# Substitutions in a minibinder against a tyrosine phosphatase domain protein

The target was a tyrosine specific protein phosphatases domain-containing protein.

Target sequence: MKNFRDLGGNKTEDGRTVKKGLFYRSAKLSNLSENDIKILKELNIKYIFDYRSDEEARKHPSTIISNIKNIRIPAMRELEESGGSFGSIEDMIDGLFEKDGAFNMLNNSYYNLPINNPSYKKLVELIRDYSNLPILNHCTAGKDRTGVGSAIILMILGVSRENIMKDYLKSNDFADKEIERFIEYKPKFKDIPKENLKYIFGVNEEYMKTAFRRIDEEYISVEAYLYGEFNLNKEEIRKLRNQYLE

Starting binder sequence: MRSYQSIDFDSLEELLEFLDDLVELLEEEGWKFKDFGSFRETLTDLPEGSLAFNSKNIRFYRDEDGRFSIRRR

Here is the predicted structure of the unmutated complex.
């Protein structure tokens, strides 16, 4: 399973730690090996939450695993409305020389993701009920849509933006390995600075900062954001933290 | 040539292989480019000794020796 990890172990601002074994993230779950299926069963996953578009799921269907519930609600409405296409090959090729090309395409998506999003509203609804856990959330690469969804979970649990950013940037460890394997197989890519390839295939701090900026434009606090978008008041948040933190 | 400003290829075949590999990798990451097919055809039809460019910041240059480069404007 690519880009797979537990969100547990993240420290909260109040000195607690997110419990392990409750919240997982990954890339797409297509063509899973028998060993991968065994791992997911041993983790007792109750729900797999898929942020992908209809087209993405059609091209790479998720492996069906007995007794695990699958929910898919696309998180990027503009991708769904465009028929699964965004950006141009020219803009992406421009990103090989300079990060601004790729940055602009993803930056607009990050600006829109955290606000009025039915996908994240459903995700938060599910995690309010402990019997739905453990839950695994994923998109295609497990870095952007999943990054914002995981950030929302961690905000609910009281993880600082600094530590949310650290968790988000772990997706670059996966991207670094994929870039190295691809360059070994496709040597022409080594003529491109690795830093520029990371802006195309990895995650960038500025992307998540754009999501944070949009939240700050719409809401005066994290508490206001969680109440306004997800109908979570202080008492409910306190109960979730007492249940999911250690 | 500056390594950040151009990527050089010995042939059209090498250029097209690079682009096909790039698009395949990007589609595995969830990207889609519906205009890639027509873009690719433009490159295969490019006359010797000419510059194919499609606008914005990127130029495809075919030199007098038949080599190709991708250059940023």
């Amino acid at each position: 399973m690519k880009n797979f990890r537990d969100l547990g172990g993240n420290k909260t601002e109040d000195g607690r730690t997110v419990k392990k074994g409750l919240f997982y993230r990954s890339a797409k779950l297509s063509n899973l090996s028998e060993n991968d299926i065994k791992i997911l069963k041993e983790l007792n996953i109750k729900y797999i939450f898929d942020y992908r578009s209809d087209e993405e799921a059609r091209k790479h269907p998720s492996t069906i695993i007995s007794n695990i519930k699958n929910i898919r609600i696309p998180a990027m409405r503009e991708l769904e409305e465009s028929g699964g296409s965004f950006g141009s090959i020219e803009d992406m090729i421009d990103g090989l020389f300079e990060k601004d090309g790729a940055f602009n395409m993803l930056n607009n998506s990050y600006y829109n993701l955290p606000i009025n999003n039915p996908s994240y509203k459903k995700l938060v609804e599910l995690i309010r009920d402990y019997s739905n856990l453990p839950i695994l959330n994923h998109c295609t690469a497990g870095k952007d849509r999943t990054g914002v969804g995981s950030a929302i979970i961690l905000m609910i649990l009281g993880v600082s933006r600094e530590n949310i950013m650290k968790d988000y940037l772990k997706s670059n460890d996966f991207a670094d390995k994929e870039i190295e394997r691809f360059i070994e197989y496709k040597p022409k890519f080594k003529d491109i600075p690795k830093e520029n390839l990371k802006y195309i295939f990895g995650v960038n701090e500025e992307y998540m900062k754009t999501a944070f900026r949009r939240i700050d434009e719409e809401y005066i606090s994290v508490e206001a954001y969680l109440y306004g978008e997800f109908n979570l008041n202080k008492e409910e948040i306190r109960k979730l933290r007492n249940q999911y933190l250690e | 040539m500056r390594s950040y400003q151009s990527i050089d290829f010995d042939s059209l075949e090498e250029l097209l292989e690079f682009l096909d590999d790039l698009v395949e990798l990007l589609e595995e990451e969830g990207w889609k480019f519906k205009d890639f097919g027509s873009f690719r055809e433009t490159l295969t039809d490019l006359p010797e000794g000419s510059l194919a460019f499609n606008s914005k910041n990127i130029r495809f240059y075919r030199d007098e020796d038949g080599r190709f480069s991708i250059r940023r404007r």

All structures and changes in binding described here were predicted by computation, and none was measured.

## Helix 1 and the flanking strands

The first design changed binder Phe9 to Glu and Phe18 to Val. Both phenylalanines had contacted target Lys188, and Phe18 also met Leu96, Phe189 and Ile192. The variant was predicted to bind far less strongly than the starting binder, which remained the parent sequence (the best design so far). No reliable complex emerged, possibly because the substitutions removed aromatic support from a largely nonpolar patch.

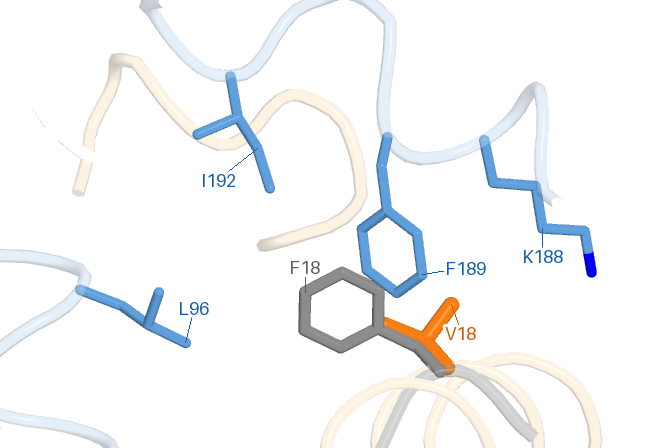
Phe18 to Val, with the old side chain gray, the new one orange, and target Leu96, Lys188, Phe189 and Ile192 blue. Throughout, dashed lines are the polar contacts of just the one model drawn; a bond that most other predictions lack is treated as absent in the text.

Binder Ser6 to Ala and Ile70 to Val altered residues that grazed and rested against target Phe97, respectively. The pair was computed to be neutral for binding and was not kept. Both contacts persisted, suggesting tolerance of slightly smaller side chains.

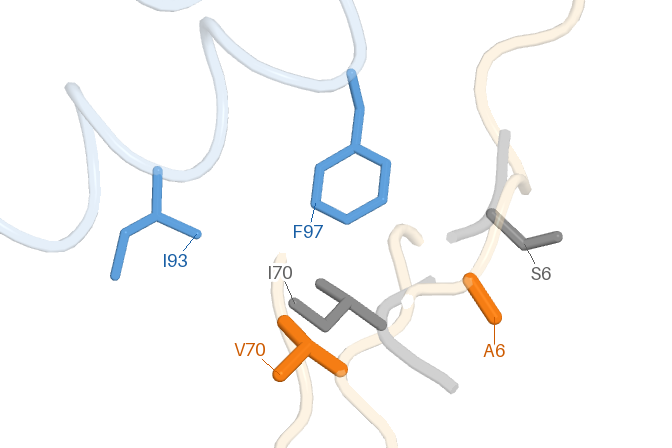
Ile70 to Val and Ser6 to Ala, with target Ile93 and Phe97.

Binder Gln5 to Met was paired with Leu22 to Lys. Gln5 had skimmed target Phe97, while Leu22, in helix 1, lay against target Leu96 and Phe189. The prediction was far poorer binding, and the pair was discarded. The complex could not be placed with confidence; burying a charge among nonpolar residues was a plausible cause.

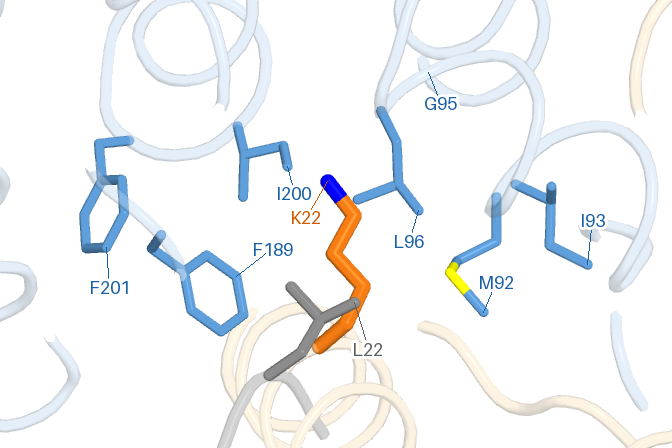
Leu22 to Lys, with target Met92, Leu96, Phe189 and Ile200.

## The end of helix 1 and its surroundings

Binder Glu28 to Asp and Glu29 to Arg replaced residues with only glancing contacts, Glu28 with target Lys28 and Thr140, and Glu29 with target Thr140, Ala141 and Lys143. Predicted binding was greatly improved, and this design became the parent sequence. Asp28 met target Thr140 and hydrogen-bonded through its backbone to Arg145. Arg29 formed a salt bridge with target Asp144, hydrogen-bonded to the backbone of Ile200 and Gly202, and lay along Leu106 and the like-charged Lys143. Arginine's reach and hydrogen-bond donors probably suited this site, although neither substitution was tested alone.

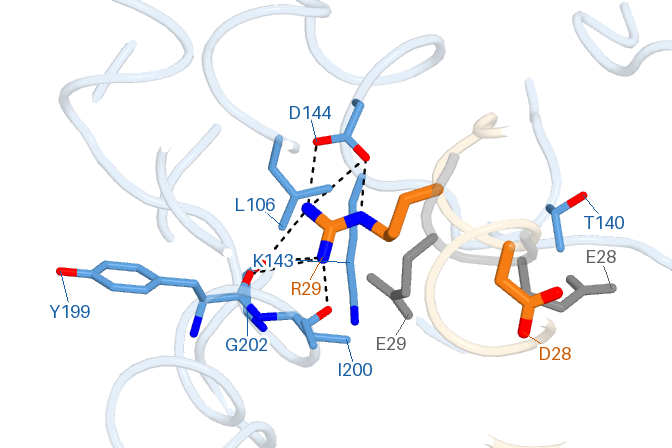
Glu29 to Arg and Glu28 to Asp, with the old binder overlaid on the new pose beside target Thr140, Asp144, Ile200 and Gly202.

Binder Arg29 to Phe and Trp31 to Phe altered that arginine and a loop residue contacting target Ser85, Phe86 and Met105. Computationally, the variant compared unfavorably with the parent sequence and was dropped. Phe29 touched target Ala141, Lys143 and Ile200, while Phe31 met target Phe86, Met105, Leu106 and Ser109. These contacts apparently did not compensate for the lost salt bridge and hydrogen bonds.

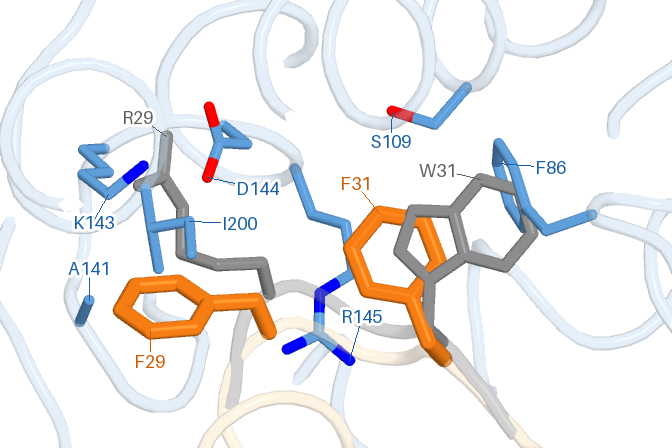
Arg29 to Phe and Trp31 to Phe, with target Phe86, Ser109, Lys143 and Asp144.

Binder Leu26 to Phe accompanied Phe68 to Met. Leu26 had contacted target Met92, Met105 and Ile200, whereas Phe68 had no persistent target partner. The predicted effect on binding was neutral, and the parent sequence stood. Phe26 additionally reached target Leu96 and Ala102, but binder Phe53 lost its contacts, perhaps offsetting the gain.

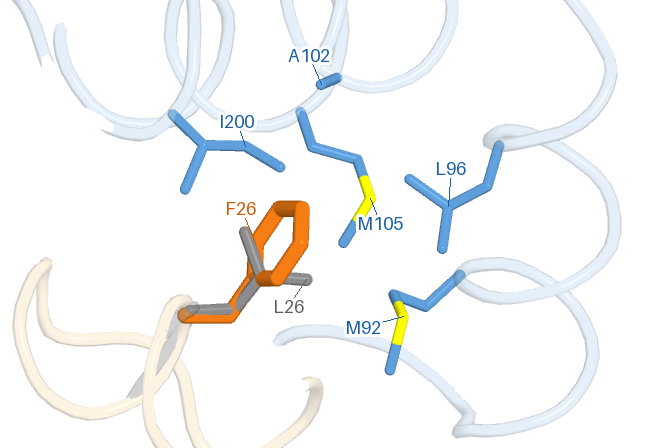
Leu26 to Phe, with target Met92, Leu96, Ala102, Met105 and Ile200.

Binder Phe18 to Tyr was combined with Asp35 to Thr. Phe18 had adjoined target Lys188 and Phe189; Asp35, in helix 2, had touched target Ser88 and hydrogen-bonded to the Ile89 backbone. The variant was predicted to bind less strongly and was set aside. Tyr18 kept the same partners, but Thr35 made only slight contact. The lost hydrogen bond or a poorly accommodated tyrosine hydroxyl may have been responsible.

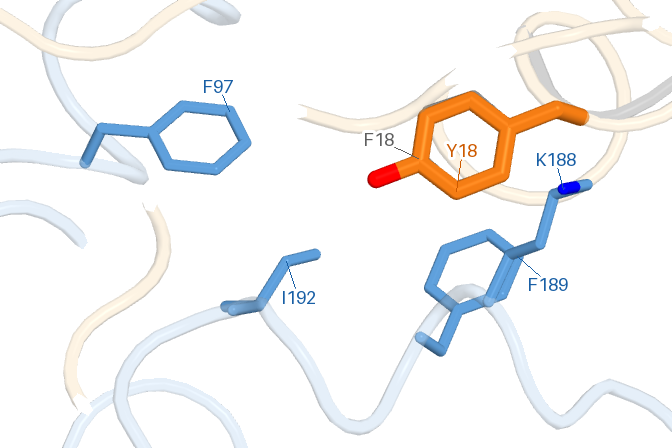
Phe18 to Tyr, with target Phe97, Lys188, Phe189 and Ile192.

Binder Glu27 to Tyr came with Arg29 to Ala. Glu27 had paired with target Lys59 near Glu55, and Arg29 with target Asp144. The substitutions were computed to destabilize binding and were not retained. Tyr27 met target Glu56, while Ala29 touched target Leu106 and hydrogen-bonded through its backbone to Ser109. As with Phe29, losing the arginine's polar network was a likely cost.

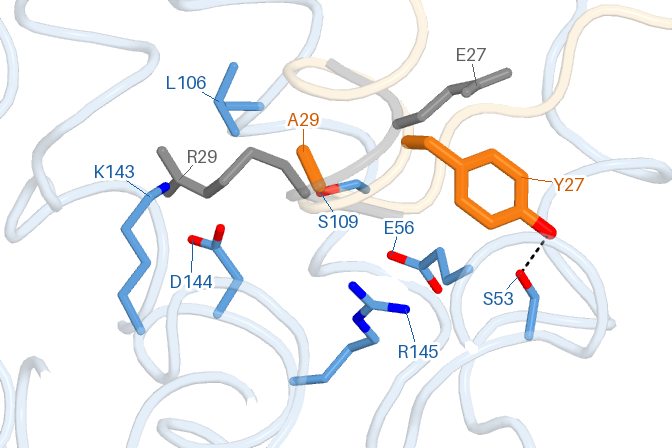
Arg29 to Ala and Glu27 to Tyr, with target Glu56, Leu106, Ser109 and Asp144.

## The chain ends and the loop after helix 1

Binder Arg2 to Lys was paired with Arg72 to Asp. Arg2 had no stable target contact, and Arg72 had hydrogen-bonded to the backbone of target Phe97. The prediction was improved binding, and both were carried forward. Asp72 lay against target Phe97 and formed a salt bridge with Lys99, while Lys2 remained unengaged. The new charge pair may have helped, but its contribution was not isolated.

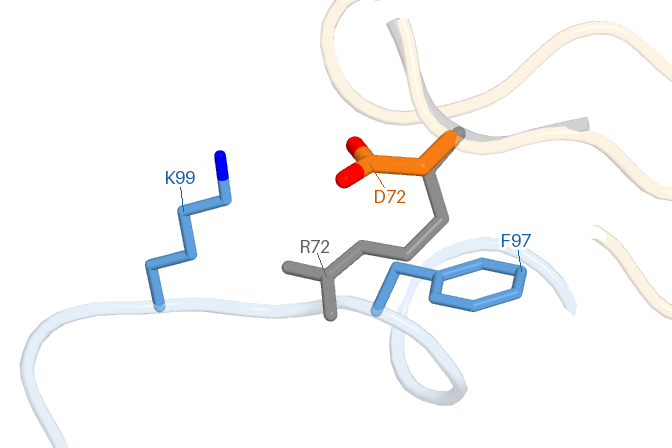
Arg72 to Asp, with the old binder overlaid on the new pose beside target Phe97 and Lys99.

Binder Lys2 to Arg, at that unengaged position, accompanied Trp31 to Phe. Trp31 had contacted target Ser85, Phe86, Gly87, Met105 and Ser109. Predicted binding was essentially unchanged, so the parent sequence stayed. Phe31 exchanged target Phe86 and Gly87 for Met76 and Leu106, and binder Asp72 lost its salt bridge. Gains and losses may have balanced.

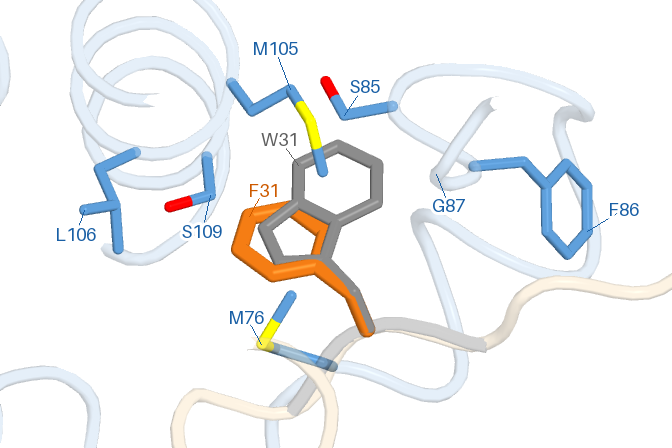
Trp31 to Phe, with target Met76, Phe86, Met105 and Leu106.

Binder Trp31 to Phe was then combined with Asp72 to Arg, starting from the same tryptophan contacts and the aspartate's bridge to target Lys99. Computationally, this design bound more favorably and became the parent sequence. Phe31 made the same contacts as in the preceding design, Arg72 paired with target Glu98, and binder Lys2 and Tyr4 engaged target Asp191. Since Phe31 had also appeared in poorer and neutral designs, the benefit probably depended on the combination.

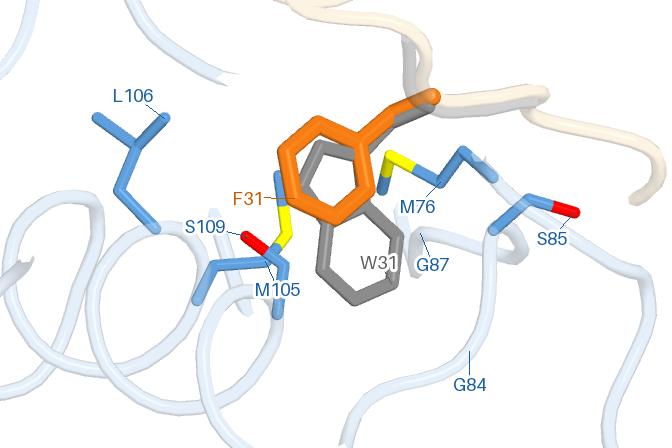
Trp31 to Phe, with target Met76, Ser85, Met105, Leu106 and Ser109.

## The nonpolar face and its polar rim

Binder Leu25 to Lys was paired with Asp35 to Leu. Leu25 had nestled among target Phe182, Phe189, Ile200 and Phe201, and Asp35 had engaged target Ser88 and Ile89. The predicted effect was a large reduction in binding, and neither was kept. Lys25 retained only target Phe182 and Phe201, and Leu35 had no lasting contact. Charge in a hydrophobic pocket and loss of the aspartate's hydrogen bond could both have contributed.

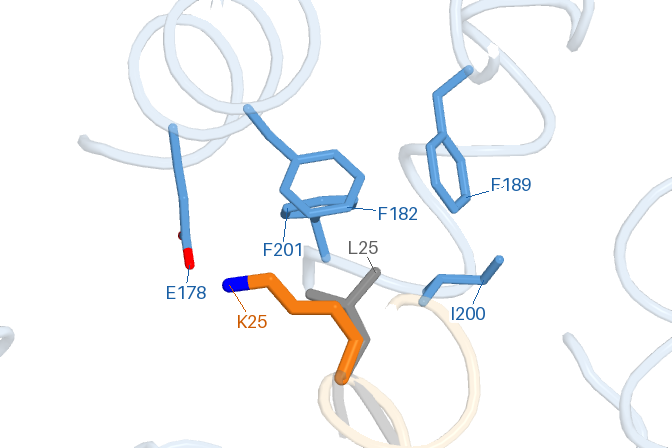
Leu25 to Lys, with target Phe182, Phe189, Ile200 and Phe201.

Binder Ile58 to Leu and Phe60 to Glu altered strand 3. Both original residues had touched target Ile93, with Ile58 also meeting Asp94 and Phe97. The variant was predicted to bind far less strongly and was rejected. Leu58 preserved its partners, whereas Glu60 disengaged, suggesting that a carboxylate was poorly suited beside target Ile93.

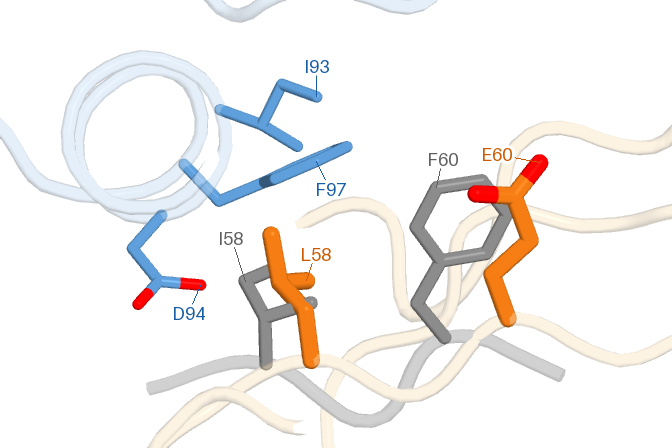
Ile58 to Leu and Phe60 to Glu, with target Ile93, Asp94 and Phe97.

Binder Ile7 to Leu accompanied Lys32 to Phe. Ile7 had contacted target Phe97 and Asp191; Lys32 had paired with target Glu78, touched Phe86 and made backbone hydrogen bonds with Ser85 and Gly87. The pair was computed to destabilize binding and was dropped. Leu7 added target Leu96 and Ile192. Phe32 kept the backbone bonds but lost the salt bridge, a possible reason for the decline.

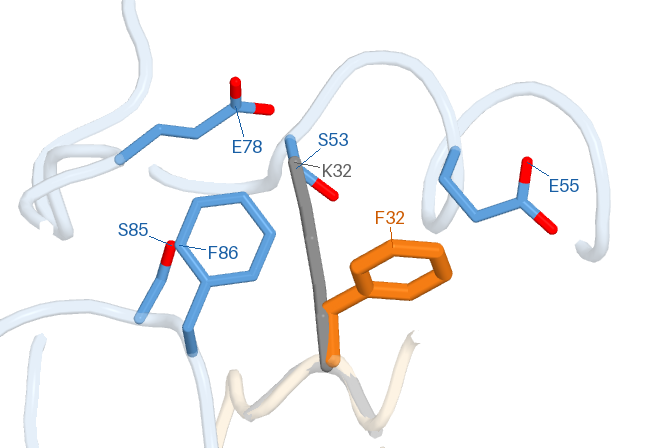
Lys32 to Phe, with target Glu78, Ser85 and Phe86.

Binder Phe18 to Leu and Leu25 to Ser altered helix 1. Phe18 had contacted target Leu96, Lys188, Phe189 and Ile192, and Leu25 the adjoining aromatic pocket. The prediction was far poorer binding, and the parent sequence stood. Leu18 reached only target Phe189, and Ser25 only target Phe201, so the smaller side chains probably left this surface underfilled.

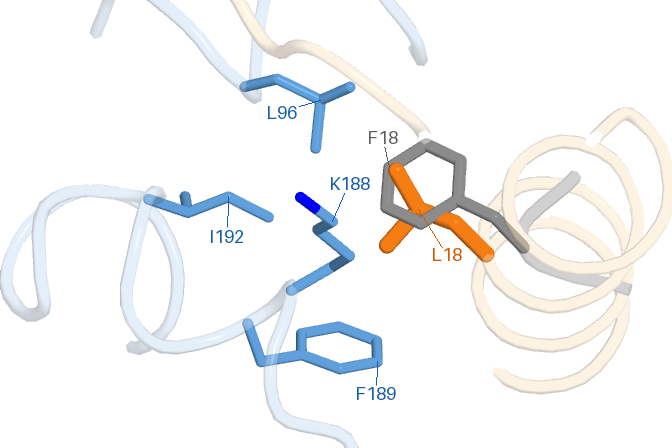
Phe18 to Leu, with target Leu96, Lys188, Phe189 and Ile192.

Binder Phe53 to Trp and Phe60 to Tyr replaced rings resting on target Ile93, with Phe53 also touching Glu90. Predicted binding was greatly reduced, and neither was retained. Trp53 made no consistent contact and Tyr60 only brushed target Ile93, suggesting that larger, more polar rings fitted poorly.

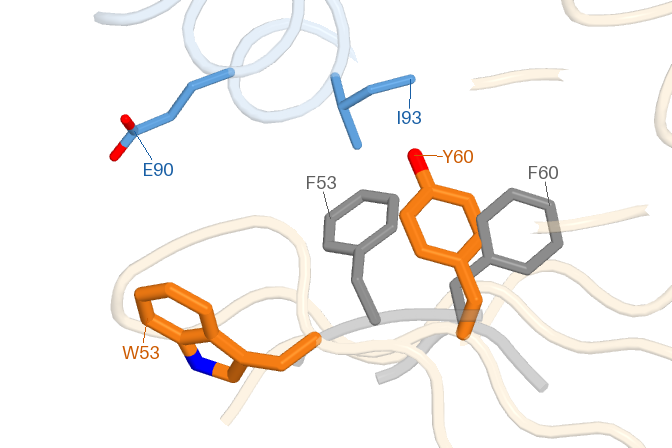
Phe53 to Trp and Phe60 to Tyr, with target Glu90 and Ile93.

## The whole interface

The best design carried Arg2 to Lys, Glu28 to Asp, Glu29 to Arg and Trp31 to Phe, with position 72 restored to Arg. It was predicted to bind far better than the starting binder.

Final binder sequence: MKSYQSIDFDSLEELLEFLDDLVELLEDRGFKFKDFGSFRETLTDLPEGSLAFNSKNIRFYRDEDGRFSIRRR

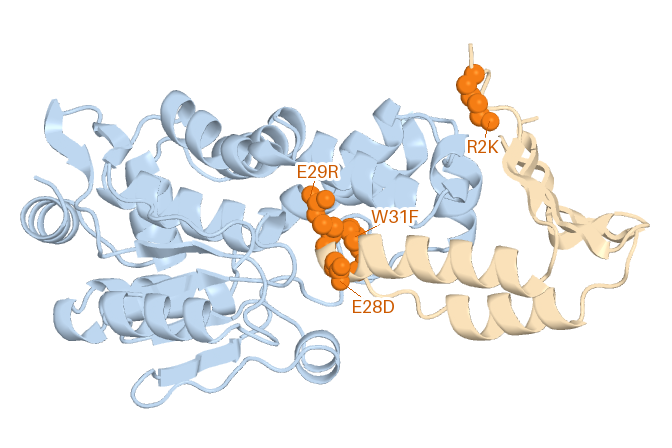
The final complex, with the target pale blue, the binder pale orange and side chains differing from the start as orange spheres.

Because substitutions came in pairs, preferences at single positions remained inferences. The predictions favored a closely fitted nonpolar face: binder Phe18, Leu22 and Leu25 around target Phe189, and binder Phe53 and Phe60 against target Ile93. Designs that made these positions charged, smaller or more polar fared worse, whereas modest nonpolar changes at binder positions 26 and 70 appeared tolerated.

Around that face, the predictions favored specific polar partners: binder Arg29, alongside Asp28, reaching target Asp144 and the backbone of Ile200 and Gly202; binder Lys32 pairing with target Glu78; and binder Asp35 hydrogen-bonding to the backbone of target Ile89. Binder Phe31 was favored together with Lys2 and Arg72. Trading the salt bridges and hydrogen bonds at binder positions 29, 32 and 35 for nonpolar side chains was consistently disfavored, even where new contacts formed.